Client: What chemical problem does this site on the target, a bacterial calpastatin, pose?

Consultant: It mixes charges with exposed rings. Arginines and lysines lie among acidic residues, a tryptophan, histidines and a proline, so a binder must pair charges and cover nonpolar surface without stranding polar groups. Every structure and outcome here is computed, and none is measured.

Client: The target sequence is: MPEASGDPYDLNRFVEAQDLIYARAAAELAAGCKRSHWMWFVFPQIEGLGKSETAQRYAIRSLDEARAYLDHPLLGVRLKECIGLVNEVEGRSAHEIFGSPDDLKFHSSMTLFAAAAPQEPLFADALRKYFDGRRDPLTLAALSGSGENLLNR

The starting minibinder, with 89 residues, is: MKKPTKKQKEIIEELMERFAKYRKEYSKLIDEYFEEGDDETAFEVDEEYDDIMDEQNFYNGGPDEIIKGMKKAIKKLKKQLKEVKKARQ

Computed backbone of the complex, before any changes:
């Protein structure tokens, strides 16, 4: 049986990356304090924002890939679970939850997925709660094909 | 992936706490660069952290290989953090 078209965006890279750390990531989010290394592949960003090999490997390349991520039976469920946990945290800013610069990465990720699925309230809710409803201008610029100046990375 | 023994779980947890402490120190320095308006250096420090963490193989091999990789990363984080702090003097 051919499998060539079963994962056209190679979303399995995220499944593999999350395998050992997802439970820990969820627990840290529930506690309102990110403590370990998982940002790039739990809250993915649009391509062009990071320079490291990991940032490039786990970059989302298009809105179509972001939609496929959300439709993925494991990854979409996990992303919504994580955002739900973050949105339930009381009394902490994104900076206090994620630290620097992971708070900016969270902003970028929520902007990407809000653009990919405007009907899903969780992303807009996170933007409203933690960023005054503002979208990340770097992500918006990358989606339109410009934005490298601010990241000069 | 092999299931870690009780002793291996304890070691991994201790190392994860050390990672959390180093990440906190890195984030503090990154915040200092943002406060100074040096966003470029702030992102460079984060990318140096990412490069060290990217060398980790958190999901390949058994618990002993994971522990060995974690110890190597901690040593590199400590060295890199020292170099960043020295550059700020």
């Amino acid at each position: 049986m051919p499998e060539a078209s079963g994962d056209p965006y190679d979303l399995n890279r995220f499944v593999e990356a999350q395998d050992l750390i997802y439970a820990r990531a969820a627990a840290e989010l529930a506690a309102g304090c990110k403590r370990s290394h998982w940002m790039w592949f739990v809250f993915p960003q649009i391509e062009g924002l990071g320079k490291s090999e990991t940032a490039q490997r786990y970059a989302i390349r298009s809105l179509d890939e972001a939609r496929a991520y959300l439709d993925h039976p494991l990854l979409g469920v996990r992303l919504k679970e994580c955002i739900g946990l973050v949105n339930e945290v009381e009394g902490r800013s994104a900076h206090e939850i994620f630290g620097s610069p992971d708070d900016l990465k969270f902003h970028s990720s929520m902007t990407l997925f809000a653009a990919a699925a405007p009907q899903e309230p969780l992303f807009a809710d996170a933007l409203r709660k933690y960023f005054d409803g503002r979208r990340d201008p770097l992500t918006l610029a990358a989606l339109s094909g410009s934005g490298e100046n601010l990241l000069n990375r | 992936m092999k299931k870690p023994t009780k002793k291996q779980k304890e070691i991994i947890e201790e190392l994860m706490e050390r990672f959390a402490k180093y990440r906190k120190e890195y984030s503090k320095l990154i915040d200092e660069y943002f406060e100074e308006g040096d966003d470029e250096t702030a992102f460079e420090v984060d990318e140096e952290y990412d490069d060290i963490m990217d060398e980790q193989n958190f999901y390949n091999g058994g618990p002993d290989e994971i522990i060995k990789g974690m110890k190597k990363a901690i040593k590199k984080l400590k060295k890199q953090l020292k170099e960043v702090k020295k550059a700020r003097q």

The first step combines Arg23Tyr and Ile30Met in binder helix 1 with Phe43His in helix 2. Is binding better or worse?

Consultant: Worse, by prediction, so the start stands. Tyr23 gives up arginine's salt bridge to target Asp102, hydrogen-bonds to target Lys34 and lies against Arg35 and Ser36. Met30 and His43 only graze the target's Ser100, Pro101 and Leu104 patch, where their predecessors fit closely, and hydrogen bonds from binder Ser27 and Asp31 vanish. Looser packing may be responsible, but no mutation is isolated.

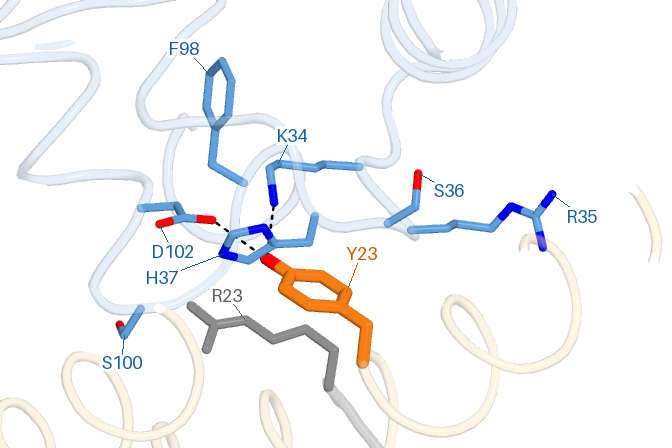
Arg23Tyr near target Lys34, Arg35, Ser36 and Asp102, with the old side chain gray, the new one orange and target residues blue. Only one of the repeated predictions is pictured each time, with dashes for its possible hydrogen bonds; the discussion ignores those that don't recur across predictions.

Client: Does Phe34Met, in helix 1, gain or lose affinity?

Consultant: It loses predicted affinity. Phenylalanine rests on target Pro101 and Leu104, whereas methionine merely brushes Ser100 and Leu104. A flat ring probably covers proline better than a flexible chain does.

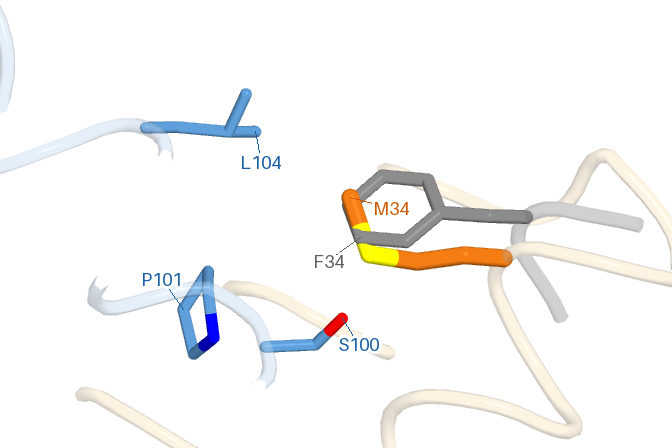
Phe34Met with target Ser100, Pro101 and Leu104.

Client: Is Asp50Asn, in helix 2, an upgrade?

Consultant: It is a sideways move in the model, and is not kept. Asparagine loses the hydrogen bond to target Trp40 and the salt bridge to Lys105, but sits against His37 and Trp40. The charge seems dispensable.

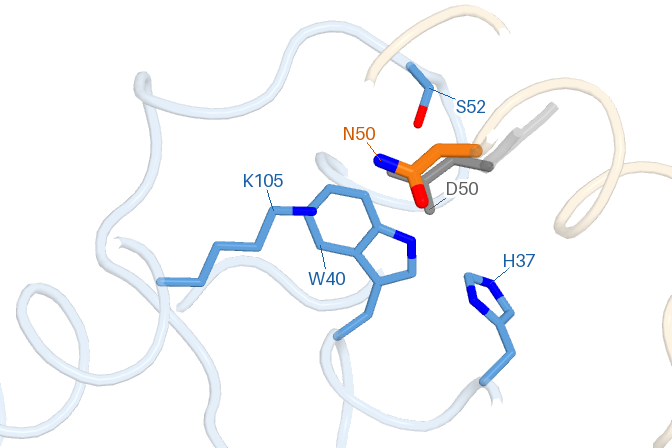
Asp50Asn with target His37, Trp40 and Lys105.

Client: With Phe34Asp, does the binder hold the target better or worse?

Consultant: Far worse, by prediction, with no reliable placement of the binder. A carboxylate is costly to strip of water, and probably cannot replace a ring against target Pro101 and Leu104.

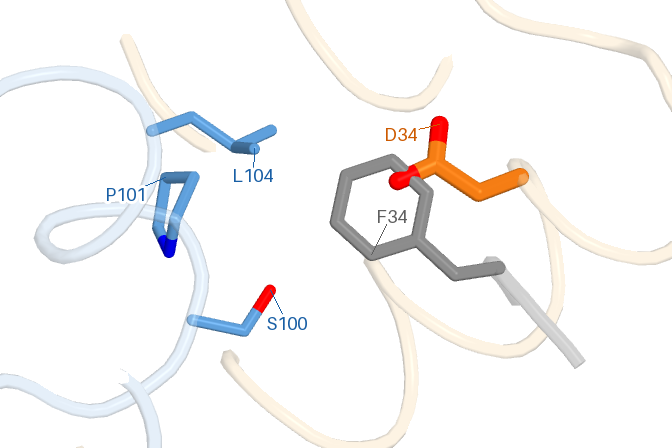
Phe34Asp with target Ser100, Pro101 and Leu104.

Client: Do Arg23Lys, Tyr49Met and Ile66Thr, in helices 1, 2 and 3, together gain or lose affinity?

Consultant: They lose a great deal of predicted affinity, and the binding geometry becomes uncertain. Arg23 pairs with target Asp102, Tyr49 skims target His37, and Ile66 has no lasting target contact. Either the interface or the binder's own fold could be suffering.

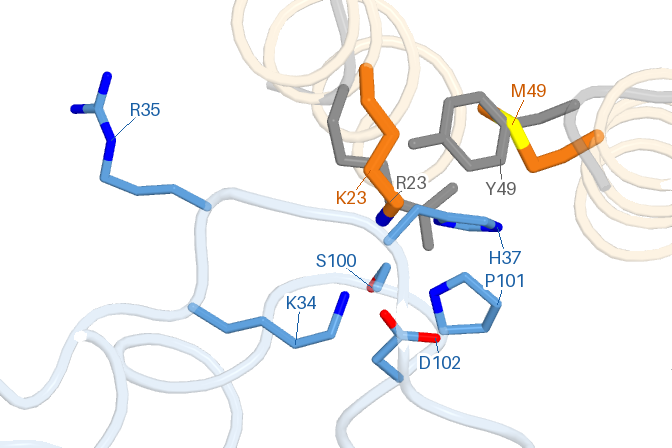
Arg23Lys and Tyr49Met with target Lys34, His37 and Asp102.

Client: Is Asp31Ser in helix 1, with Asp46Trp in helix 2, an upgrade?

Consultant: No, it is a large predicted downgrade, without a trustworthy complex. Asp31 hydrogen-bonds to target His95 and Ser100, while Asp46 touches target Pro101 and pairs with Lys105. Tryptophan removes that charge and may crowd the site, though either mutation could be responsible.

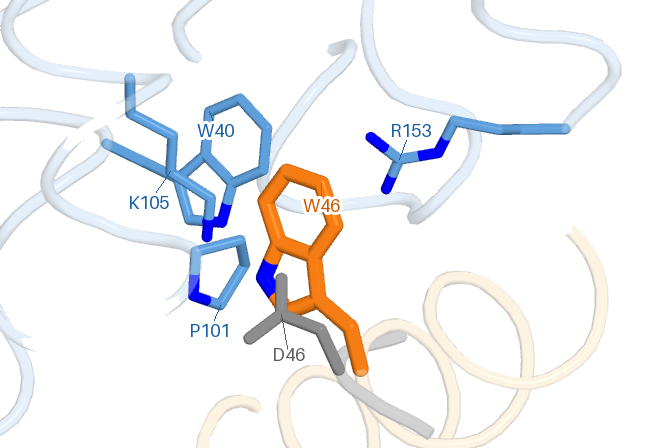
Asp46Trp, laid onto the earlier design's pose, with target Trp40, Pro101 and Lys105.

Client: Tell me whether Ser27Gln and Asp31Asn, both in helix 1, leave the binder gripping the target better or worse.

Consultant: Better, by prediction, making this the best design so far. Gln27 keeps serine's hydrogen bond to the target's Ser100 backbone, while Asn31 gives up aspartate's hydrogen bonds. Elsewhere, binder Phe34 settles onto target Ser100, Phe43 onto Pro101, and Asp51 bonds to the Thr54 backbone, although binder Arg23 leaves target Asp102. The pair may help by reseating the helices.

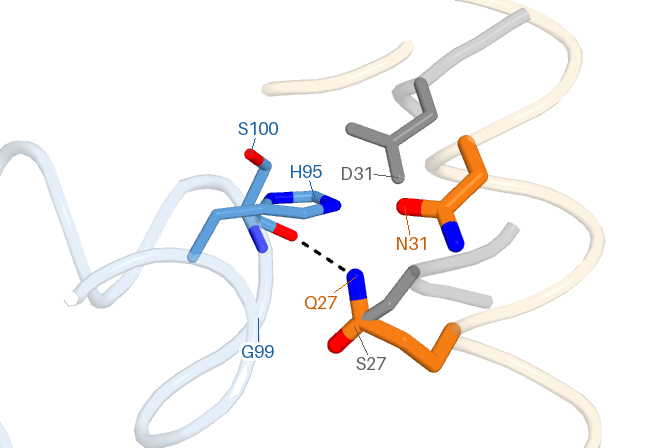
Ser27Gln and Asp31Asn with target His95, Gly99 and Ser100.

Client: Against that design, do Glu17Asp and Ile30Glu, in helix 1, gain or lose affinity?

Consultant: Predicted affinity falls sharply, and no dependable arrangement emerges. Glu17 bridges target Arg24 and Arg35, and aspartate has less reach. Glu30 puts a charge where isoleucine skirts target Ser100 and Pro101. Their effects cannot be separated.

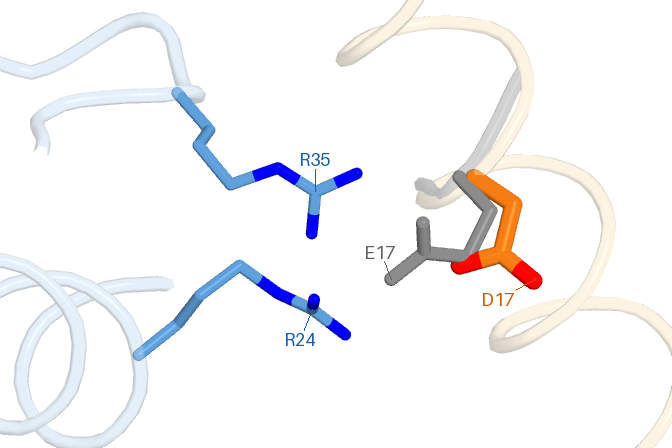
Glu17Asp, laid onto the earlier design's pose, with target Arg24 and Arg35.

Client: Is Phe43Leu, in helix 2, an upgrade?

Consultant: No, it is a computed downgrade. Leucine still meets target Pro101 but loses Leu104. Being nonpolar seems insufficient without the ring's breadth.

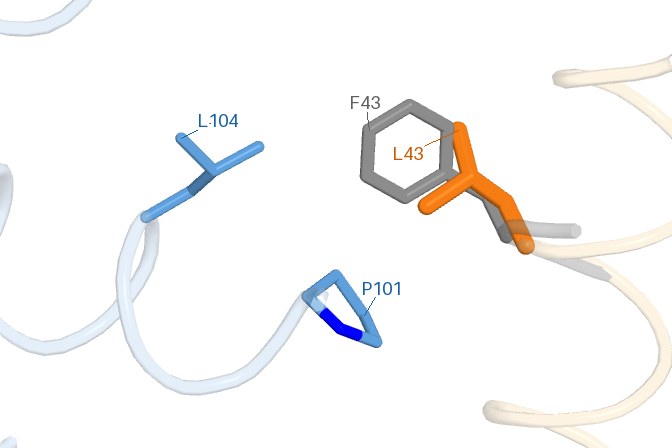
Phe43Leu with target Pro101 and Leu104.

Client: Is binding better or worse with Glu17Asp and Ile30Leu, plus Glu47Gln in helix 2?

Consultant: Far worse, the model says. Asp17 holds target Arg24 but lets go of Arg35, and Leu30 remains as peripheral as isoleucine. Gln47 loses glutamate's hydrogen bonds to the target's Lys51 and Ser52 backbone, where a carboxylate may be the stronger acceptor. Binder Arg23 regains target Asp102 but again nears the like-charged Lys34. No single cause is established.

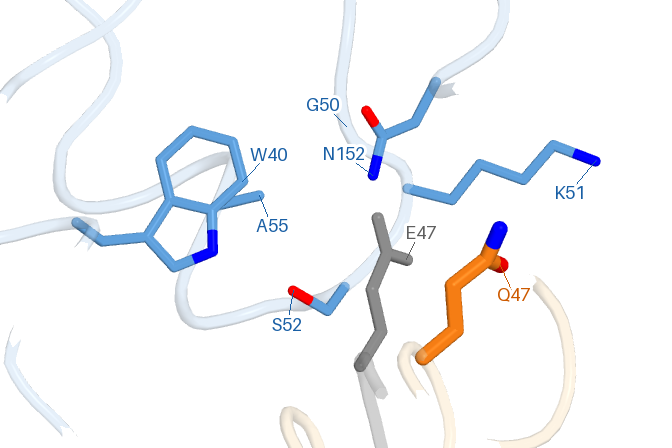
Glu47Gln with target Trp40, Gly50, Lys51 and Ser52.

Client: Do Asp46Ile, Asp50Phe and Asp51Phe, along helix 2, gain or lose affinity?

Consultant: They lose heavily in the prediction, leaving the binder's position unresolved. Between them, these aspartates pair with target Lys105 and hydrogen-bond to His37, Trp40 and Thr54. Bulky nonpolar replacements probably cover those groups without satisfying them.

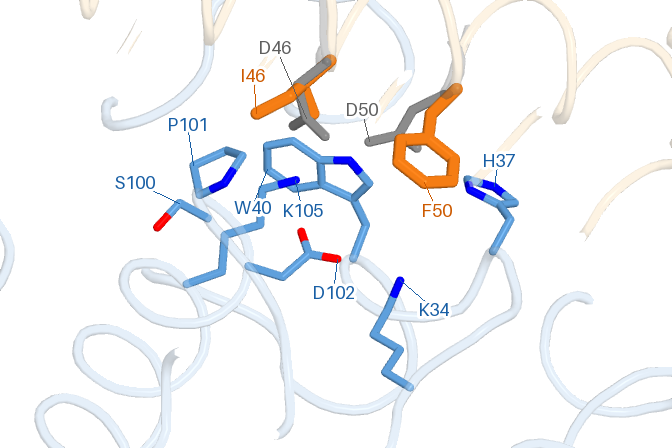
Asp50Phe and Asp46Ile, laid onto the earlier design's pose, with target His37, Trp40, Pro101 and Lys105.

Client: Is Asp54Leu, further along helix 2, an upgrade?

Consultant: No, it is a steep predicted downgrade, with no convincing docked structure. Binder Asp54 lies against target Thr54, forms a salt bridge with Arg57 and hydrogen-bonds to Tyr58. Leucine is similar in shape but cannot make polar bonds, which likely explains the loss.

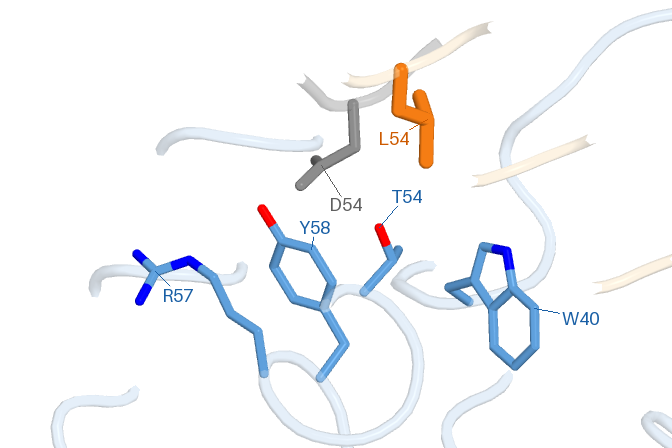
Asp54Leu with target Thr54, Arg57 and Tyr58.

Client: Does the Asp50Ser variant bind better or worse than the best design so far?

Consultant: Better in the model, and the mutation is kept. Serine gives up target His37 and Lys105, keeps the hydrogen bond to Trp40, and now nestles against Thr54, bonding to it through the binder's backbone. Given asparagine's neutral result, I infer that smaller size helps more than losing the charge.

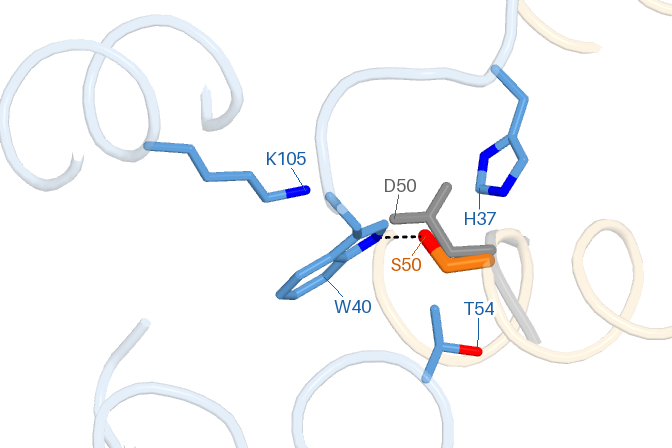
Asp50Ser with target His37, Trp40, Thr54 and Lys105.

Client: Does Ala20Glu, in helix 1, gain or lose affinity?

Consultant: It loses much of the predicted affinity, and the complex becomes ill-defined. Alanine sits against target Arg35, so an acid looks complementary, and the contacts do not explain the failure. In these surroundings, glutamate may be crowded or repelled by binder Glu17, one turn away.

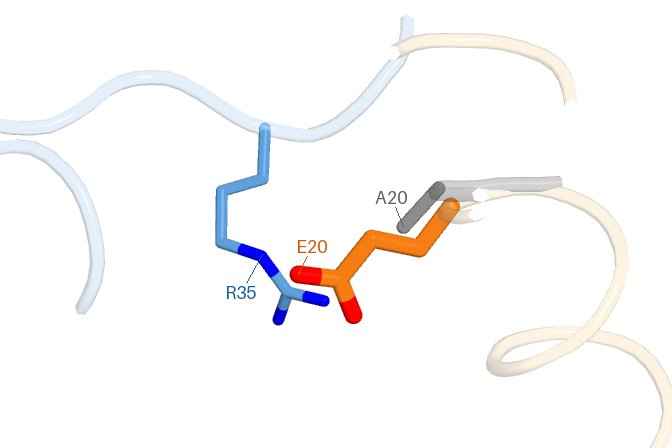
Ala20Glu, laid onto the earlier design's pose, with target Arg35.

Client: Is Phe58Glu with Gly61Leu, in the loop after helix 2, an upgrade?

Consultant: No, it is a major downgrade by prediction. Neither original residue touches the target consistently. Glu58 gains a salt bridge to target Arg57 and Leu61 gains nothing, so contacts do not account for it. Losing glycine's flexibility might strain the loop.

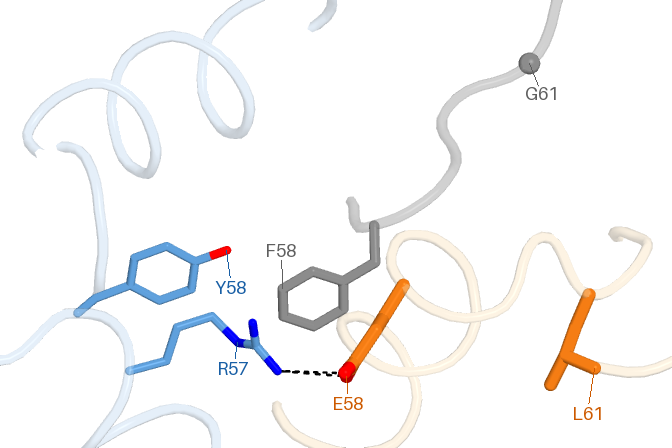
Phe58Glu and Gly61Leu with target Arg57 and Tyr58.

Client: With Glu17Asp, Ala20Glu and Arg23Tyr together, does the binder hold the target better or worse?

Consultant: Better, as computed, and all three enter the best design so far. Asp17 keeps target Arg24 and releases Arg35, while Glu20 forms salt bridges with both. Tyr23 replaces a repulsion from target Lys34 with a hydrogen bond, and leans on Arg35 and Ser36. Each mutation appears in an earlier losing step, Ala20Glu on its own, so context matters. Perhaps the shorter Asp17 makes room for Glu20.

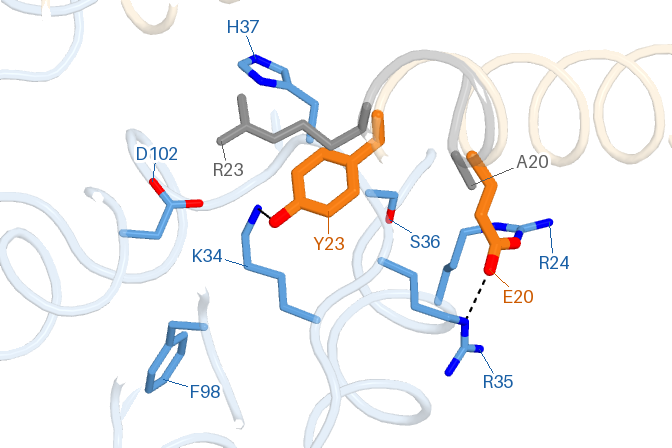
Arg23Tyr and Ala20Glu with target Arg24, Lys34, Arg35 and Ser36.

Client: Does Tyr59Phe, in the loop after helix 2, gain or lose affinity?

Consultant: Neither, by prediction, so tyrosine stays. It rests on target Ala17, while phenylalanine only brushes target Glu16 and Ile21. The hydroxyl seems to contribute little.

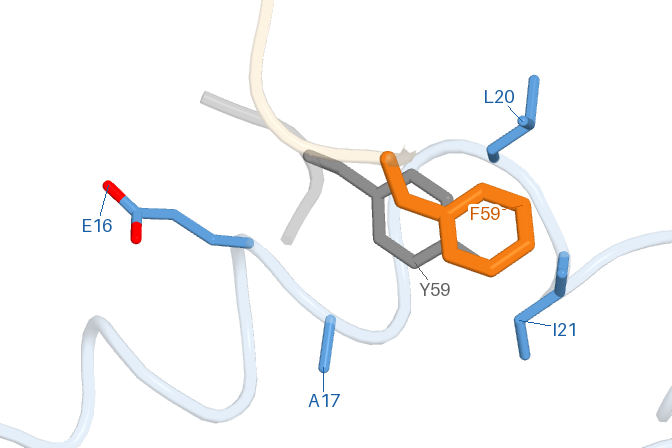
Tyr59Phe with target Glu16, Ala17 and Ile21.

Client: Is Asp51His with Met53His, in helix 2, an upgrade?

Consultant: No, it is a large predicted downgrade, with no settled binding mode. Asp51 hydrogen-bonds to the side chain and backbone of target Thr54, and Met53 lies against target His37. Rigid imidazole rings may disturb either contact.

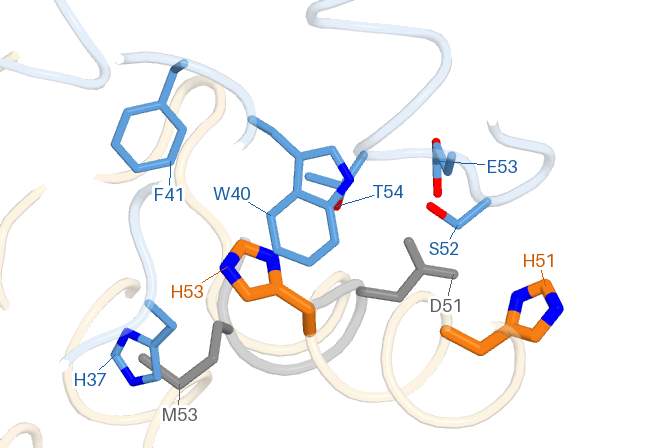
Asp51His and Met53His with target His37, Trp40 and Thr54.

Client: Which design is best overall?

Consultant: The one carrying Glu17Asp, Ala20Glu, Arg23Tyr, Ser27Gln, Asp31Asn and Asp50Ser. It is predicted to bind far better than the start, with a confidently modelled interface.

Its sequence is: MKKPTKKQKEIIEELMDRFEKYYKEYQKLINEYFEEGDDETAFEVDEEYSDIMDEQNFYNGGPDEIIKGMKKAIKKLKKQLKEVKKARQ

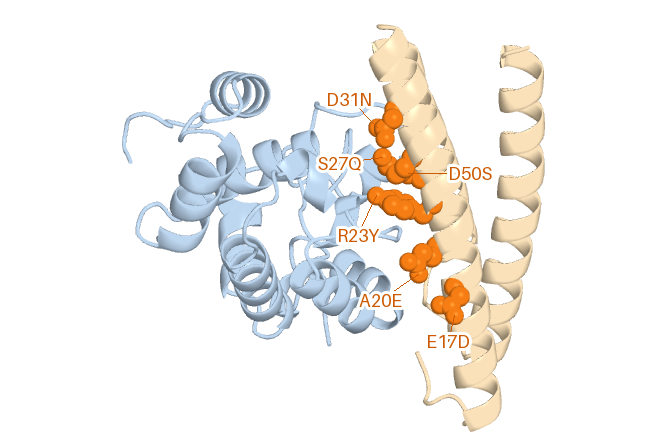
The whole final complex, with the target pale blue, the binder pale orange and side chains that differ from the start as orange spheres.

Client: What does this target want from a binder?

Consultant: The predictions favor matching each patch separately. Facing target Arg24, Lys34 and Arg35, they favor binder Asp17, Glu20 and Tyr23 as a set, alongside Glu13. Over target Ser100, Pro101 and Leu104, they favor phenylalanines at binder positions 34 and 43, with the amides Gln27 and Asn31 nearby.

Along helix 2, they favor a small serine at 50 against target Trp40, and an aspartate at 54 near target Thr54. They also support keeping Asp46 for target Lys105, Glu47 for the Lys51 and Ser52 backbone, and Asp51 for Thr54, though those three change only in combinations.

They argue against swapping out either phenylalanine ring, putting bulky nonpolar groups in place of helix 2's acids, or adding an acid just because an arginine is close, without considering its neighbors on the binder.